# Reshaping a minibinder for ectoine dioxygenase

A tryptophan sits in a loop of the bacterial enzyme ectoine dioxygenase, with an aspartate and a glutamine just beyond it and two helical tyrosines nearby. This patch was the target of a 75-residue helical minibinder. Nothing was tested at the bench: every structure and every effect on binding here is a model's prediction.

Target: MKNDGLTANQLKEYNEKGYLAPIDILSSEEVKKIRVEIESIEKKWPDQINGLNRNNIHYYSPIFDQIVHNSKIVDVVENFIGHNILSARTVLFLKEPENKGFISWHQDGIYQGWKPYNSITAWLAITDVNEENGCMKMWPGSHKDNFKKHKDTFDEDNLLTRGQTIENVPAKDIIPIILKPGQLSIHHPMTVHGSGPNLSKSRRIGFAIQSYIGTNVEQILGKTYVQQVRGKDDFKYHEHTP

Starting binder: SRRERRRRIRDAFLEFADRLQEIGKELVEKAKKLLEESKEDDEDLRMMLAFAEEIQEELRLTAARIRIFAEREFS

The binder's second helix supplied most of the starting interface, with R60, L61, A64, R65, R67, I68 and E71 lying against the target. Q21 and K25 reached in from the first helix. Each mutant was built on the running best and compared with it. Mutations always refer to the binder.

## 1. Q21M

Q21M improved predicted affinity for the target. The first-helix glutamine had hydrogen-bonded to the target's Q48 and the backbone of D47, whereas methionine simply rested against D47. That aspartate also changed salt-bridge partners, from the binder's K25 to R67. The new pairing may have mattered as much as the methionine's own contact. This mutant became the running best.

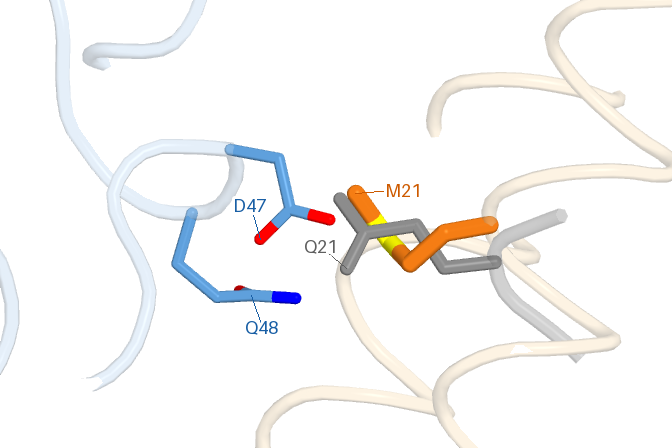
Q21M beside the target's D47 and Q48, with the old side chain gray, the new one orange and target residues blue. Each close-up shows one of several predicted models, with close polar atoms joined by dashes; the text follows the consensus of the predictions, so the two can differ.

## 2. R60L

With R60L, binding dropped sharply, per the model. From the second helix, the arginine had hydrogen-bonded to the backbones of the target's Q48 and N55 and leaned against N53. Leucine's side chain cannot make such bonds, and the binder adopted another pose, with L60 against the target's Y59 and Y60. The arginine probably helped fix the binder's position.

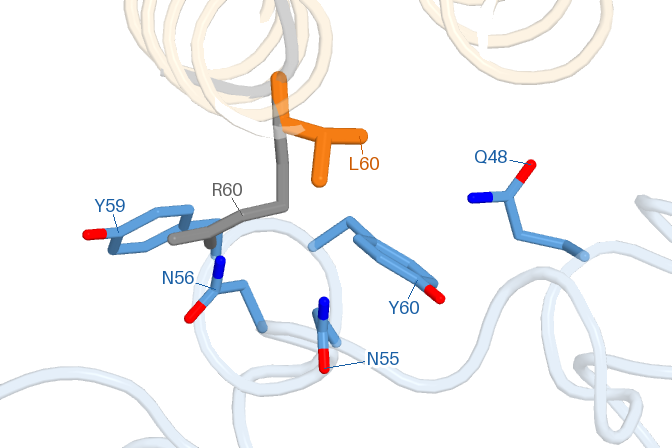
R60L with the target's Q48, N55, N56, Y59 and Y60, the old binder laid onto the new pose.

## 3. L61Q and R67Y

The L61Q/R67Y mutant was a far weaker predicted binder than the running best. L61 had nestled against the target's N56, Y59 and Y60, while R67 lay along W45 and paired with D47. The model could not place the mutant reliably. Losing either a greasy contact or a charge pair could have been responsible.

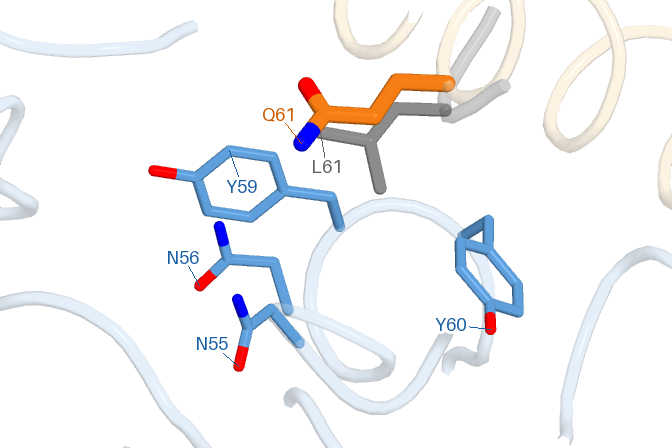
L61Q near the target's N55, N56, Y59 and Y60, the mutant laid onto the earlier pose.

## 4. R46Q

The predicted effect of R46Q was that binding got neither stronger nor weaker. Neither side chain made a lasting target contact from this second-helix position, so the charge seemed dispensable. The mutation was not kept.

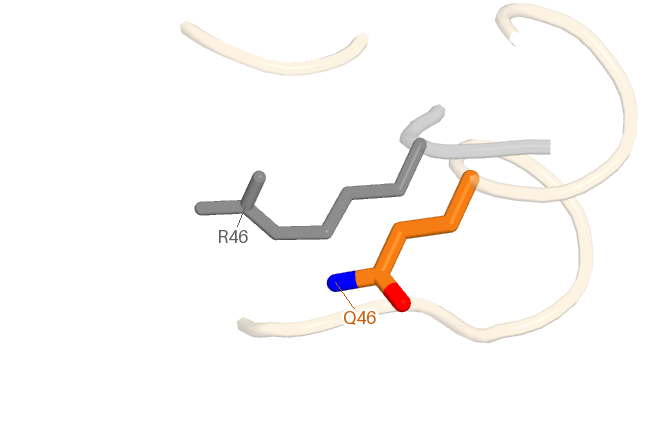
R46Q, with no target residue close enough to draw.

## 5. M47L

M47L made little difference to computed binding. It traded one hydrophobic side chain for another at a second-helix position that had no consistent contact with the target before or after. The running best still carried only Q21M.

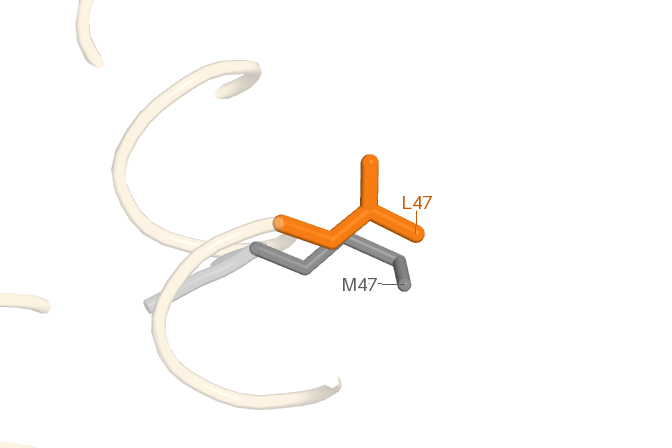
M47L, with no target residue near enough to show.

## 6. R60D and R65H

Together, R60D and R65H greatly weakened predicted affinity. Aspartate was short, oppositely charged and unable to donate R60's hydrogen bonds to the target backbone. Histidine replaced an arginine that had rested on the target's Y60. No dependable pose emerged, and the two effects could not be separated.

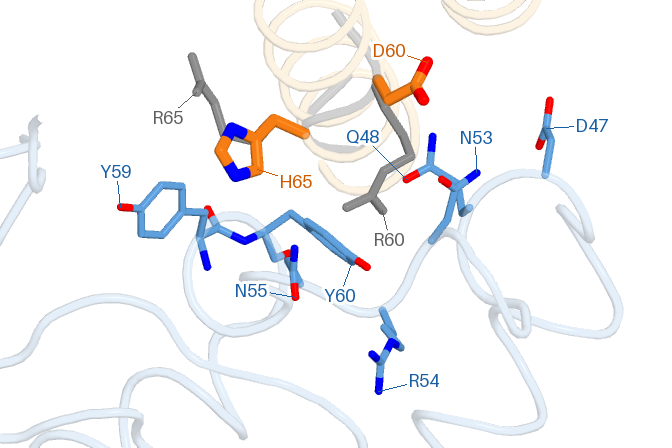
R60D and R65H with the target's D47, Q48, N53, R54, N55, Y59 and Y60, the mutant laid onto the earlier pose.

## 7. L14N and E57Q

When L14N and E57Q were tried, modelled binding fell. Binder position 14 only grazed the target's W45, before and after. Position 57 went from brushing the target's N55 and N56 to hydrogen-bonding with N53, while the binder's E71 shifted its packing from W45 to K44. These contacts did not clearly explain the loss, though asparagine is a poor helix former and may have unsettled the first helix.

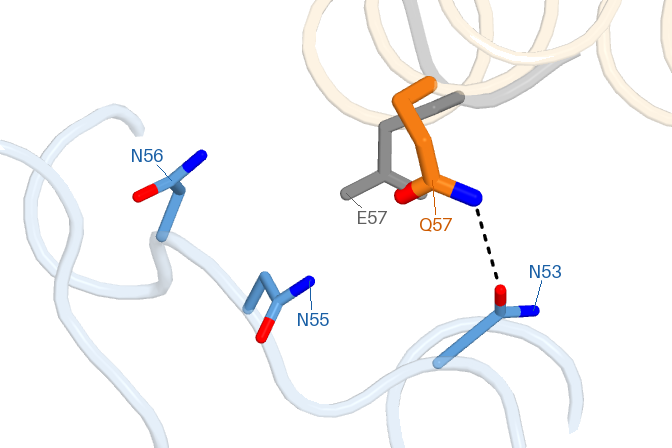
E57Q beside the target's N53, N55 and N56.

## 8. R60N and A64M

Set against the running best, R60N/A64M was predicted to be a weaker binder. N60 kept its main-chain hydrogen bond to the target's Q48 and its contact with N53, but lost arginine's bonds to the target backbone. M64 added the target's I41 and W45 to alanine's partners, Q48 and Y60.

Elsewhere, the binder's E57 gained bonds to the target's N55 and R89, but L61 left N56 and R65 left Y60. The new contacts apparently did not make up for the old ones.

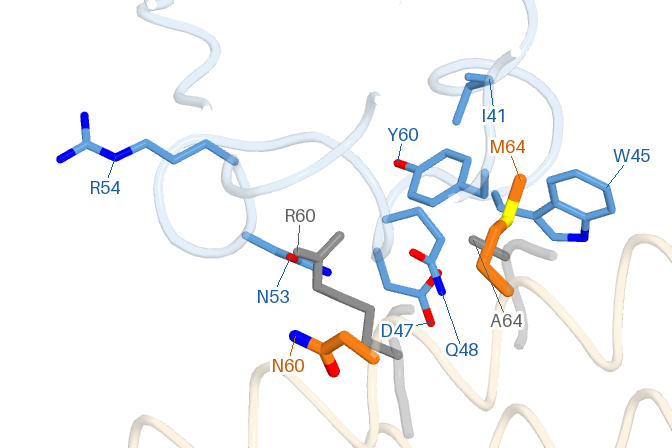
R60N and A64M among the target's I41, W45, D47, Q48, N53, R54 and Y60.

## 9. E57D and R60N

The effect of E57D with R60N was that predicted binding got much weaker. Both mutations shortened side chains facing the target's asparagine-rich loop, which E57 had skimmed and R60 had hydrogen-bonded to. The model found no convincing arrangement for the complex, so the new contacts were unknown.

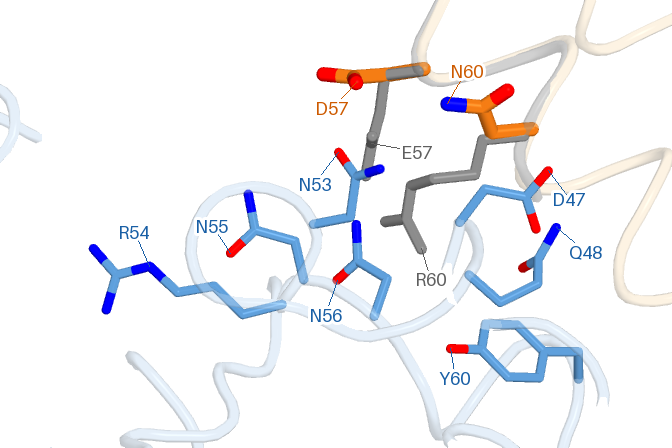
R60N and E57D with the target's D47, Q48, N53, R54, N55, N56 and Y60, the mutant laid onto the earlier pose.

## 10. L14N and A64L

L14N plus A64L made predicted binding far weaker. Position 14 again stayed at the fringe of the target's W45. L64 touched the target's W45, Q48 and I57 but lost alanine's contact with Y60, and the binder's D18 ended up near the like-charged D47 of the target. Crowding and repulsion were plausible causes, although L14N could also have contributed.

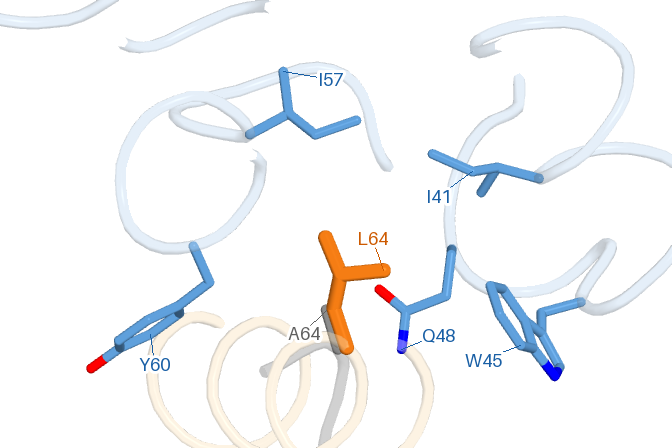
A64L among the target's I41, W45, Q48, I57 and Y60.

## 11. E40A and A64G

E40A and A64G together improved predicted affinity. Position 40, in a binder loop, had no regular target contact as either residue. At position 64, alanine's packing against the target's Q48 and Y60 gave way to a hydrogen bond from the glycine backbone to Q48. The binder's E54 also gained a hydrogen bond to the target's Y225.

Removing the methyl group may have let the helix sit closer, though neither mutation was tried alone. Both joined Q21M in the running best.

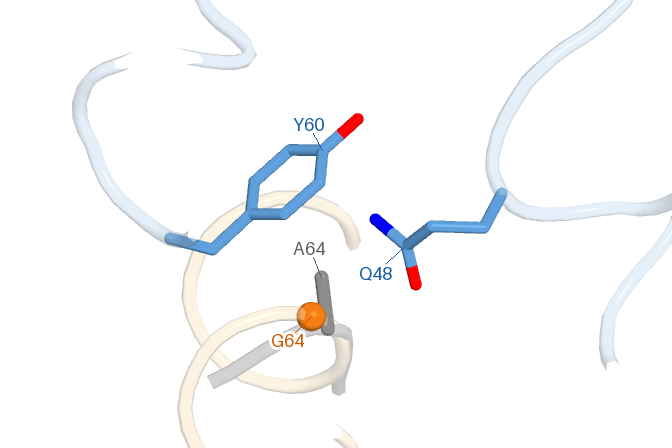
A64G beside the target's Q48 and Y60.

## 12. E71M

With E71M, binding fell steeply in the model. Near the end of the second helix, the glutamate had formed a salt bridge with the target's K44 and rested against W45. The uncharged methionine met the target's P62 instead, and the pose shifted.

The binder's D18 took over K44, and its M21 and E22 moved against W45, but the M21–D47, E54–Y225 and main-chain R60–Q48 contacts with the target were lost. The original salt bridge probably helped keep the helix in register.

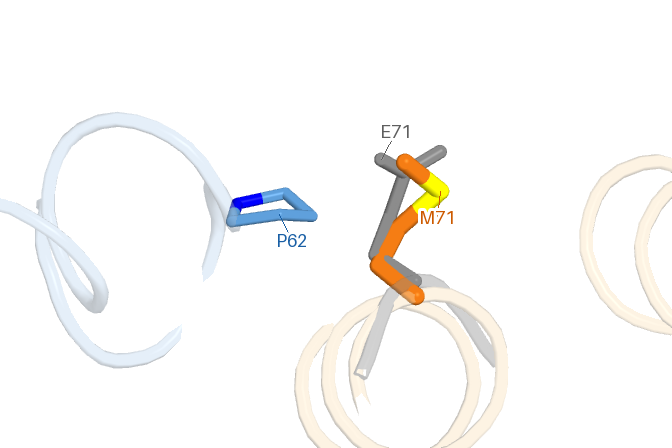
E71M and the target's P62, the old binder laid onto the new pose.

## 13. R67K

The R67K mutant was a weaker predicted binder than the running best. Lysine preserved arginine's contact with the target's W45 and its hydrogen bond to Q48, but not the salt bridge to D47. Positive charge alone seemed insufficient, perhaps because arginine's broad guanidinium group can serve two polar partners at once.

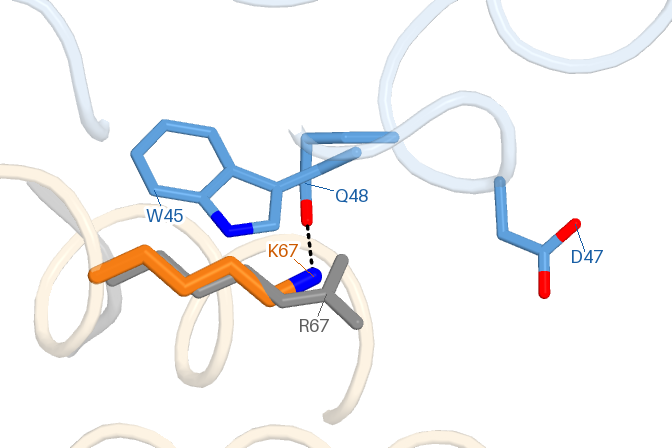
R67K with the target's W45, D47 and Q48.

## 14. E57D and R60N

On the G64-containing running best, E57D with R60N was predicted to weaken binding. This time there was a pose to inspect. D57 hydrogen-bonded to the target's N55, and N60 to N53 while keeping its main-chain bond to Q48. However, arginine's bonds to the target backbone were gone, as were the binder's E54 bond to Y225 and R65 contact with Y59. Shorter polar side chains found partners, but apparently poorer ones.

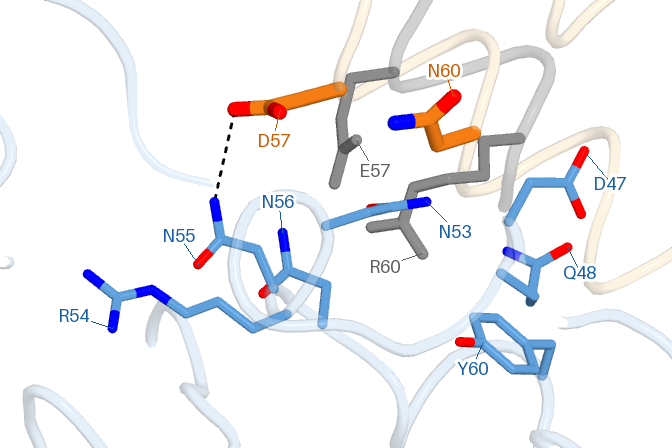
R60N and E57D among the target's D47, Q48, N53, R54, N55, N56 and Y60.

## 15. R67Y

R67Y made computed binding much weaker. Tyrosine still touched the target's W45, but in a different binder pose that also put it against Y60 and P62. The salt bridge to D47 and hydrogen bond to Q48 disappeared. Aromatic packing seemed a poor substitute for those directional bonds.

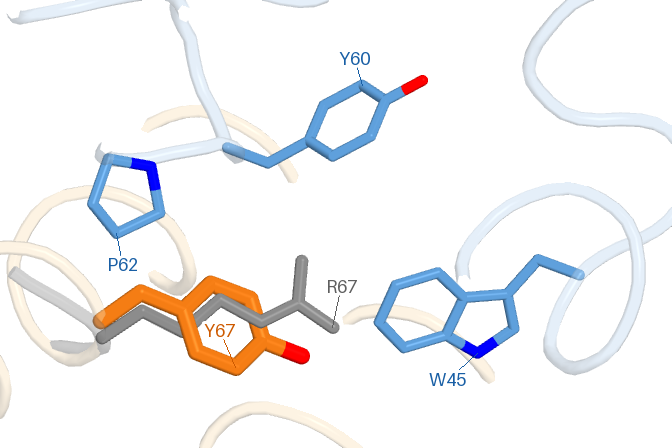
R67Y with the target's W45, Y60 and P62, the old binder laid onto the new pose.

## 16. R67N

R67N greatly weakened predicted affinity, and the model could not settle on a complex. Asparagine was neutral and probably too short to span the target's W45, D47 and Q48 as arginine had. The running best stayed unchanged.

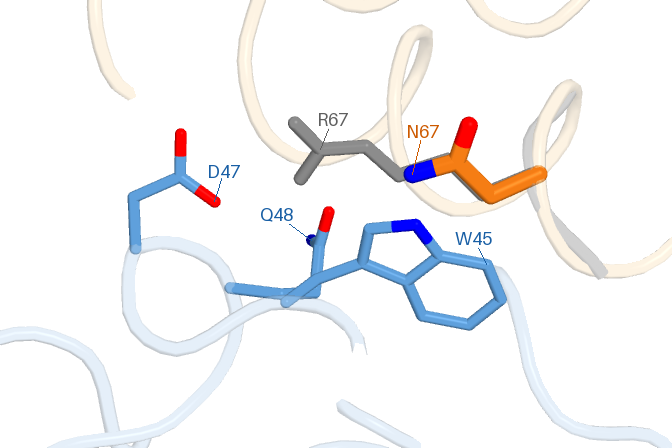
R67N near the target's W45, D47 and Q48, the mutant laid onto the earlier pose.

## What this target wants

The best design overall came from mutant 11 and carried Q21M, E40A and A64G. It was predicted to bind far better than the start, with a confidently modelled interface.

Final binder: SRRERRRRIRDAFLEFADRLMEIGKELVEKAKKLLEESKADDEDLRMMLAFAEEIQEELRLTAGRIRIFAEREFS

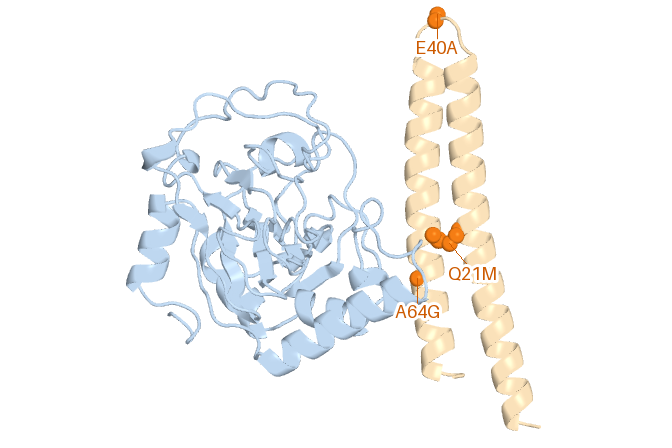
The final complex, target pale blue and binder pale orange, with side chains that differ from the start as orange spheres.

The predictions favor long, charged side chains at three binder positions. R60 bonds to the target backbone at Q48 and N55, R67 engages W45, D47 and Q48, and E71 pairs with K44. Every mutant that replaced one of these lost ground, even with lysine at 67.

They also favor methionine over glutamine at binder position 21, against the target's D47. Position 64 appears to suit a tiny residue: glycine featured in a gain, and methionine and leucine in losses, though always alongside another mutation.

The binder's L61, R65 and I68 cover the target's Y59, Y60 and I41, L14 touches W45, and E54 and E58 hydrogen-bond to Y225. None was varied alone, so keeping nonpolar surface against the aromatic pair and hydrogen-bond acceptors near Y225 is a more tentative lesson. Binder positions 46 and 47 tolerated their substitutions without benefit.

Above all, the predictions argue against shortening or neutralizing the charged anchors, or adding bulk at position 64 just to touch more of the target.